The binder covers a mostly helical surface of a ribbon-helix-helix domain-containing protein from Alphaproteobacteria, where nonpolar side chains lie among charged ones and short loops. The binder is a 125-residue nanobody, numbered sequentially rather than by an antibody scheme. All structures and binding effects here are computed estimates, not measurements.

Target sequence: MTRPTPIPDAGEANGAQAMRKRSVVIAGHRTSVSLETAFWAGLKEIAEQRGLSVNRLVETIDAARGTNLSSAIRVFVLQCYKGETAKN

Starting nanobody: DVQLVESGGGLVQPGGSLRLSCAASGRTDNIALIGWFRQAPGKAREFVVAIWSDGITLDAVSLEGRFTISRDNAKNTVYLQINSLRPEDTAVYYCASLSKDSEDDSDGDDLFDYWGQGTLVTVSS

Folding the sequences together gives this model.
Amino acid sequence: MTRPTPIPDAGEANGAQAMRKRSVVIAGHRTSVSLETAFWAGLKEIAEQRGLSVNRLVETIDAARGTNLSSAIRVFVLQCYKGETAKN
Amino acid sequence: DVQLVESGGGLVQPGGSLRLSCAASGRTDNIALIGWFRQAPGKAREFVVAIWSDGITLDAVSLEGRFTISRDNAKNTVYLQINSLRPEDTAVYYCASLSKDSEDDSDGDDLFDYWGQGTLVTVSS
Repeated sequence: MTRPTPIPDAGEANGAQAMRKRSVVIAGHRTSVSLETAFWAGLKEIAEQRGLSVNRLVETIDAARGTNLSSAIRVFVLQCYKGETAKN
Repeated sequence: DVQLVESGGGLVQPGGSLRLSCAASGRTDNIALIGWFRQAPGKAREFVVAIWSDGITLDAVSLEGRFTISRDNAKNTVYLQINSLRPEDTAVYYCASLSKDSEDDSDGDDLFDYWGQGTLVTVSS
């Protein structure tokens, strides 16, 4: 097992729409997640704000999801940014 | 360390409502996420709802919004409002918290660090 892949910054991914596949560990099992780099960047920002690793944040999303994990993550990121702007 | 104590469980009729409380003490400023799980007899423990330290909620999609979490920061207490109770909601309800800056664990240990002892909700048929 190799070390976890770092989350790429926007400069590495050929723009925000480029798909990136990364491994996360949930309940001791590696799971592959494919997201656009903009969503990986959003996850990183949210995780930092909440004092969590990206992996831990994804684990919380997995616990609540009713859809596939990639879709649940995208919805979660949207909700976080929507809530942030609505509170101004 | 964080200590969590649930209260408010009891016997209710179908269609009724109930509010559970979870009082947190100890290093409560270190909580990133706090919320509720439940475990019905013979079933696996199931996520219900949680609230982030910034007030954003994380709801289990499968429960379709009948469960509402709220928080009273002055009392370090979170509440679970359960509406339109059904016999299927009969379970022990647990409060659980996830600490900030917890390290990832590849062994598959529980995501949530601290757990209360549980409060029983029985919905009579």

Each design mutates the working design, the best so far. Residues belong to the nanobody unless marked as the target's.

## Design 1

Problem: What is the expected effect of W52R/G108T?

Solution: Binding is likely much impaired. W52 in CDR2 rests against target R50, L52, L57, T60 and F76, while G108 in CDR3 only grazes the target. The variant has no reliable pose. Arginine plausibly suits this largely nonpolar patch poorly, though neither mutation is tested alone.

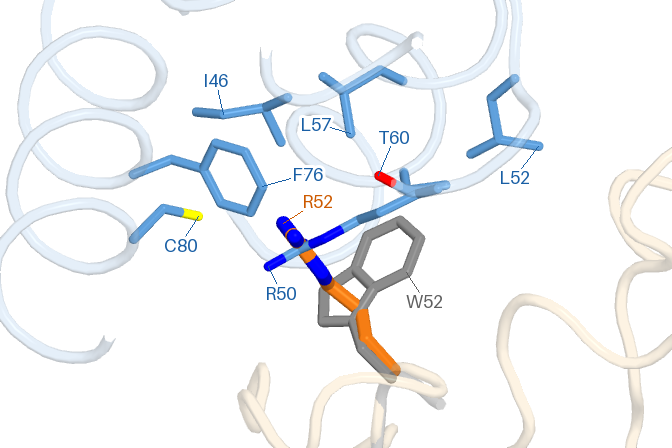
W52R laid onto the earlier pose near target R50, L52, L57 and F76, with the old side chain gray, the new orange and target residues blue. Each close-up shows one of several predicted models, with close polar atoms joined by dashes; the description keeps to bonds found in a majority of the models.

## Design 2

Problem: Is S106F predicted to be the better binder?

Solution: No, it is predicted to be far worse. S106 in CDR3 only brushes target V25 and G28, yet phenylalanine leaves the complex uncertain. Those faint contacts do not explain the loss.

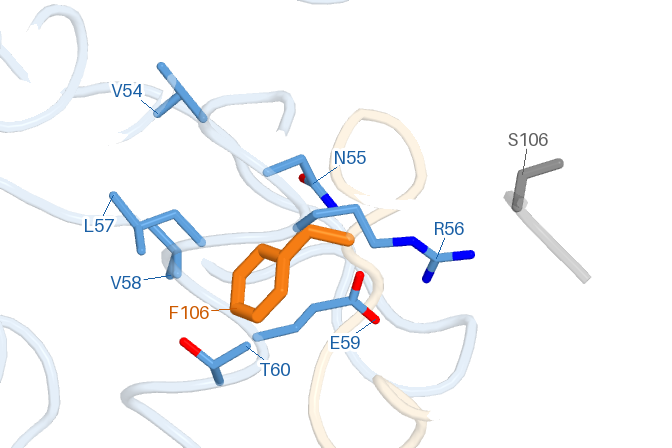
S106F laid onto the earlier pose near target N55, R56 and E59.

## Design 3

Problem: Is A32I/S102Q/D104H an upgrade?

Solution: No, it is a large predicted downgrade. A32 in CDR1 touches target L52, while S102 and D104 in CDR3 hydrogen-bond to target R56 and S53, respectively. All three side chains grow, so crowding may explain why no convincing pose emerges.

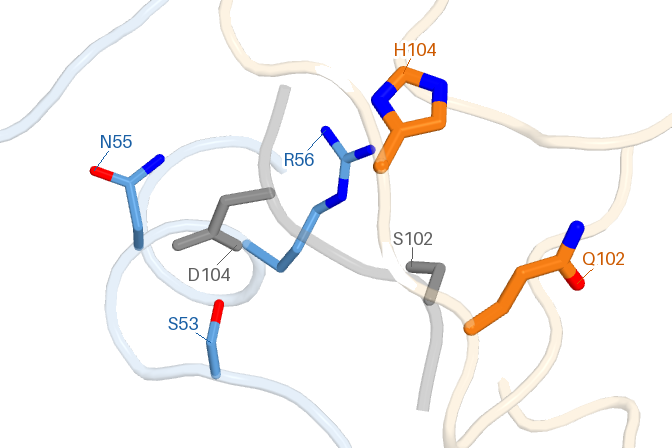
D104H and S102Q laid onto the earlier pose near target S53, N55 and R56.

## Design 4

Problem: Should I prioritize L111G?

Solution: No, predicted binding falls sharply. L111 in CDR3 lies against target R56, E59 and T60, whose side-chain carbons offer nonpolar surface. Glycine gives no dependable pose, probably because it removes that packing and loosens the loop.

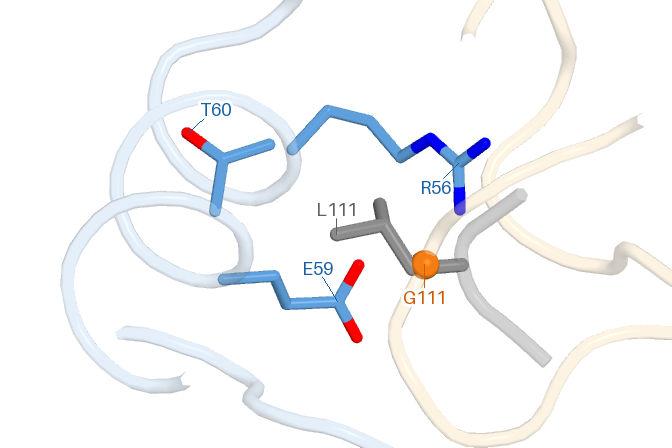
L111G beside target R56, E59 and T60.

## Design 5

Problem: How does I56F/S99I affect binding?

Solution: Favourably: modelled binding improves, and this becomes the working design. I56 in CDR2 hardly reaches target R50 and C80, whereas phenylalanine settles against both, plus target F76 and E84 through A86. Position 99 in CDR3 stays marginal. L33 shifts from target T60 to target L52, while W52 loses target T60 and L111 loses target R56. The ring's reach probably drives the gain, though the mutations come together.

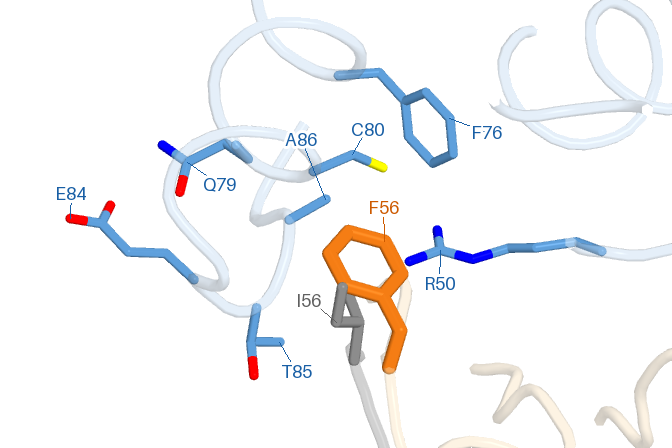
I56F among target R50, F76, Q79 and C80.

## Design 6

Problem: What outcome is expected from A32L/D104N?

Solution: Binding is likely far weaker, with no trustworthy pose. Leucine enlarges the small contact with target L52, and asparagine removes the charge beside target S53 and N55. Either could be responsible.

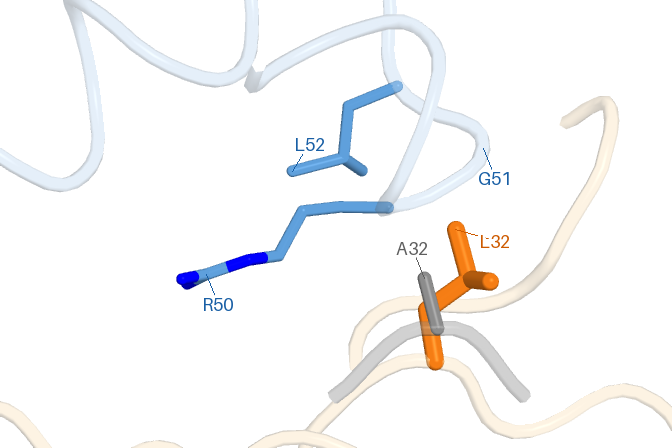
A32L near target R50, G51 and L52.

## Design 7

Problem: Is D107S predicted to bind better?

Solution: No, it is predicted to be comparable and is not kept. Aspartate and serine at this CDR3 position both merely skim target G28, so the charge appears to contribute little.

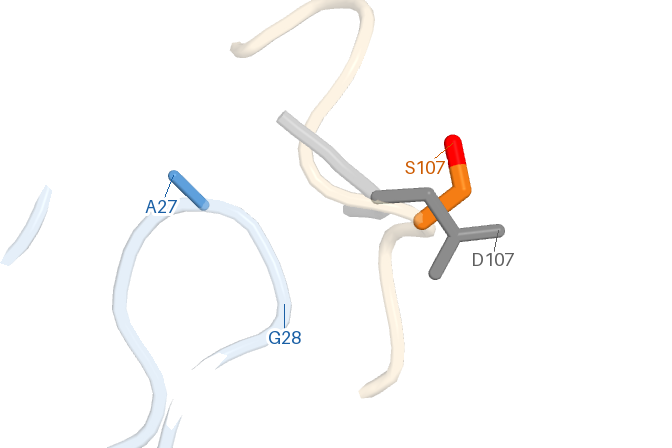
D107S near target A27 and G28.

## Design 8

Problem: Would D104T/D113W be an upgrade?

Solution: No, the prediction is a severe downgrade. D104 hydrogen-bonds to target S53, and D113 in CDR3 forms a salt bridge with target R56. The variant cannot be placed with confidence. Tryptophan cannot pair with arginine's charge as aspartate does, but this design does not separate the two mutations.

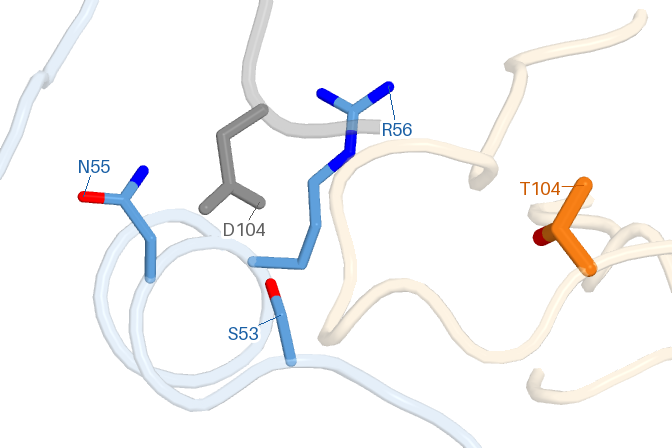
D104T laid onto the earlier pose near target S53, N55 and R56.

## Design 9

Problem: Does D104S deserve priority?

Solution: Not particularly: expected binding is about the same, and the working design stands. Serine gives up the hydrogen bond to target S53 and the contact with target N55, touching target R56 instead. That bond seems dispensable.

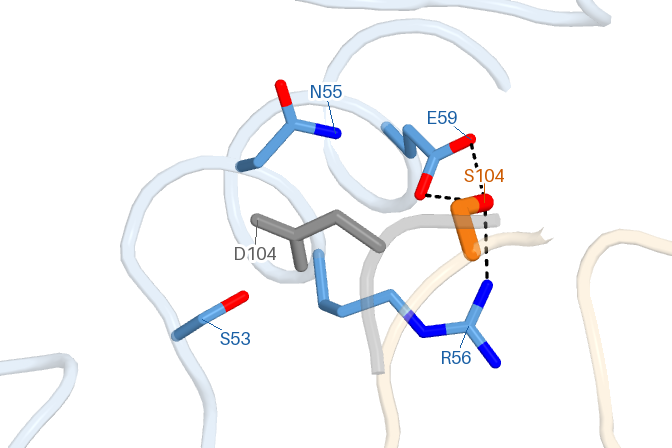
D104S near target S53, N55, R56 and E59.

## Design 10

Problem: What does L98Q do to binding?

Solution: The computed effect is favourable, and L98Q is carried forward. Leucine in CDR3 leans on target L52 and R56, whereas glutamine hydrogen-bonds to target T60. W52 also regains target T60, though L33 loses target L52 and D54 sits near the like charge of target E84. Giving the threonine's hydroxyl a partner plausibly outweighs these costs.

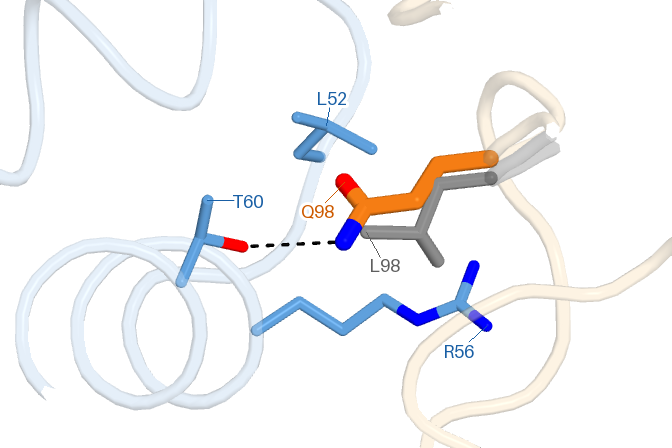
L98Q beside target L52, R56 and T60.

## Design 11

Problem: What is expected of D107S in this new background?

Solution: Binding is likely comparable, so nothing changes hands. Neither side chain holds a steady target contact. D54 no longer sits near target E84, without evident benefit.

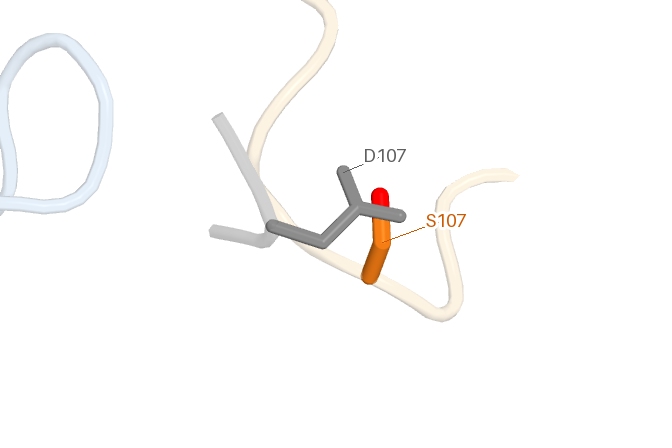
D107S, with no target residue close enough to draw.

## Design 12

Problem: Is W52F/Q98R/D101G the better predicted binder?

Solution: No, it is predicted to be worse. F52 keeps most of tryptophan's contacts, trading target T60 for target L52, and G101 in CDR3 keeps the backbone hydrogen bond to target G51. R98 loses the bond to target T60 and brings positive charge against target R56. That repulsion is a plausible, unisolated cause.

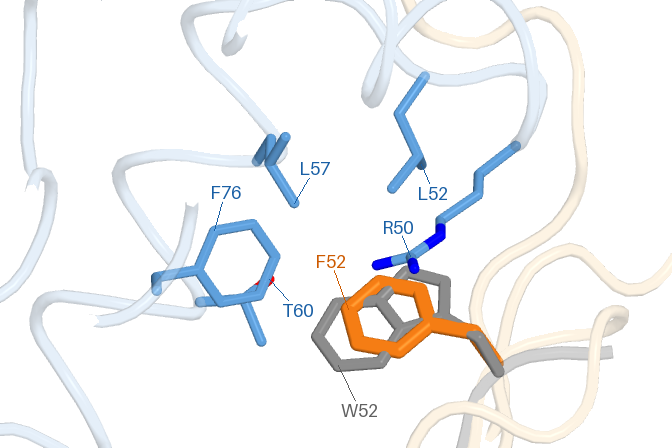
W52F among target R50, L52, L57, T60 and F76.

## Design 13

Problem: Does F56V count as an upgrade?

Solution: No, it is a predicted downgrade. Phenylalanine covers target R50, F76, Q79 and C80, while valine scarcely reaches target R50 and C80. L111 gains target T60, but that apparently cannot compensate. This supports crediting the ring in design 5.

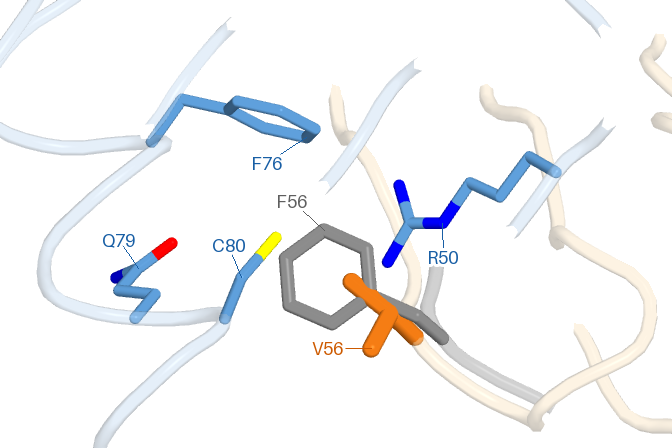
F56V near target R50, F76, Q79 and C80.

## Design 14

Problem: Should I put L33Q/D54Q first in line?

Solution: No, predicted binding drops steeply, with no settled pose. L33 in CDR1 only grazes target T60, while D54 in CDR2 forms a salt bridge with target R50. Losing that bridge may outweigh any relief from repulsion by target E84, although L33Q could also contribute.

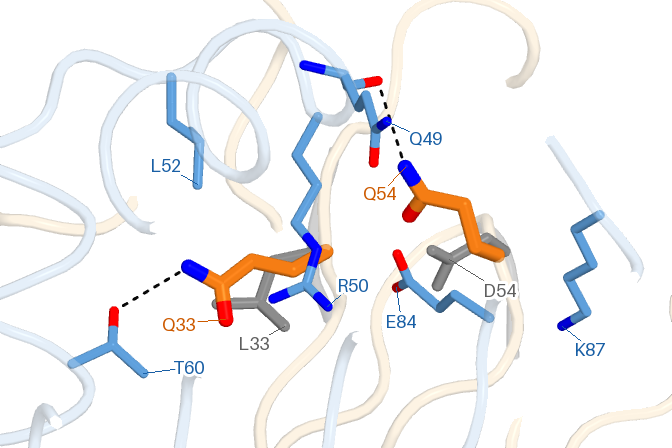
D54Q and L33Q near target R50, L52, T60 and E84.

## Design 15

Problem: How does D104T alone affect binding?

Solution: The modelled effect is neutral, and it is not adopted. Threonine drops the hydrogen bond to target S53 and just brushes target R56. This tolerance points to D113W as the problem in design 8, though the background differs.

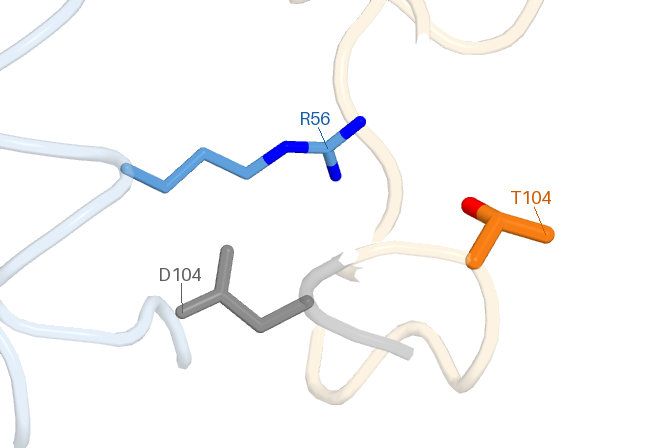
D104T near target R56, with the old binder laid onto the new pose.

## Design 16

Problem: What should I expect from W52F/D101N/F112Y?

Solution: Binding is likely improved, and all three join the working design. F52 again trades target T60 for target L52, N101 keeps the backbone bond to target G51, and position 112 in CDR3 remains peripheral. L33 and Q98 gain target L52, L111 regains target R56, and D54 is no longer near target E84. Closer packing may explain the gain, but no single mutation can claim it.

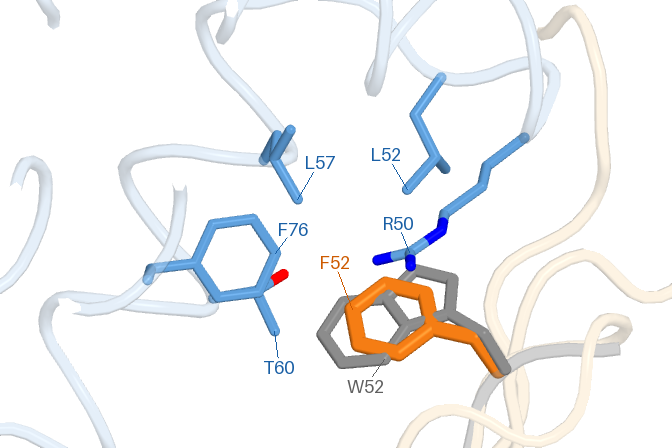
W52F beside target R50, L52, L57, T60 and F76.

## Design 17

Problem: Is F56E/L111N predicted to bind better?

Solution: No, it is predicted to be much worse and lacks a credible pose. Polar side chains replace both the ring against target F76 and C80 and the leucine against target R56 and E59. Designs 4 and 13 suggest that each loss could hurt.

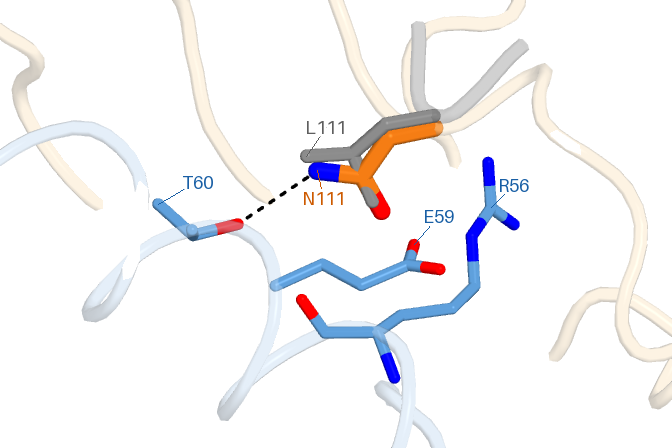
L111N near target R56, E59 and T60.

## Design 18

Problem: Is F52L an upgrade?

Solution: No, it is an expected downgrade. Phenylalanine spans target R50, L52, L57 and F76, whereas leucine keeps only target R50. L58 gains target I61, but F56 loses target R50. A nonpolar side chain seems insufficient here without a ring's size and shape.

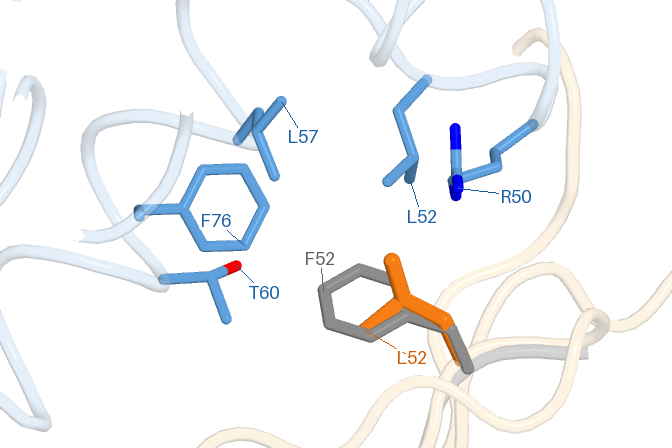
F52L among target R50, L52, L57, T60 and F76.

## What the target wants

The best overall is design 16, carrying W52F/I56F/L98Q/S99I/D101N/F112Y. It is predicted to bind far better than the start, with a confidently modelled interface.

Final nanobody: DVQLVESGGGLVQPGGSLRLSCAASGRTDNIALIGWFRQAPGKAREFVVAIFSDGFTLDAVSLEGRFTISRDNAKNTVYLQINSLRPEDTAVYYCASQIKNSEDDSDGDDLYDYWGQGTLVTVSS

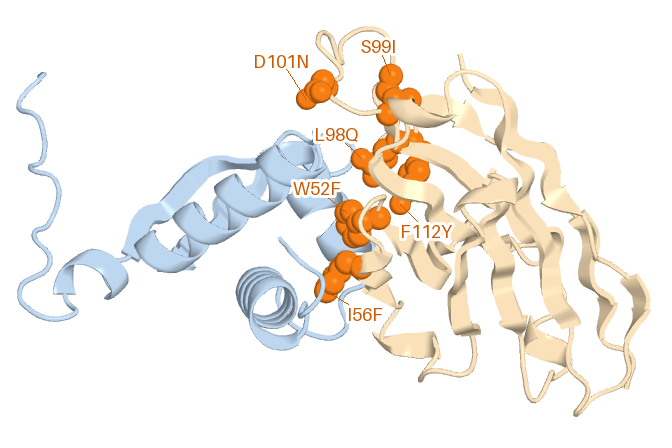
The final complex, with the target pale blue, the binder pale orange and side chains that differ from the start as orange spheres.

The predictions favor aromatic rings at 52 and 56, together covering target R50, L52, L57, F76 and C80. They also favor glutamine at 98 to bond with target T60, and leucine at 111 against target R56 and E59. Aspartates at 54 and 113 pair with target R50 and R56 and look worth keeping, though neither is changed alone.

F47, L58 and V61, never mutated, cover the stretch from target T60 to G66, and position 101 binds target G51 through its backbone. Position 104 tolerates serine or threonine, and 107 tolerates serine.

The predictions argue against smaller aliphatic side chains at 52 or 56, glycine at 111 and phenylalanine at 106. On the weaker evidence of combined mutations, they also discourage charge at 52 or 56, arginine at 98 and extra bulk at 32.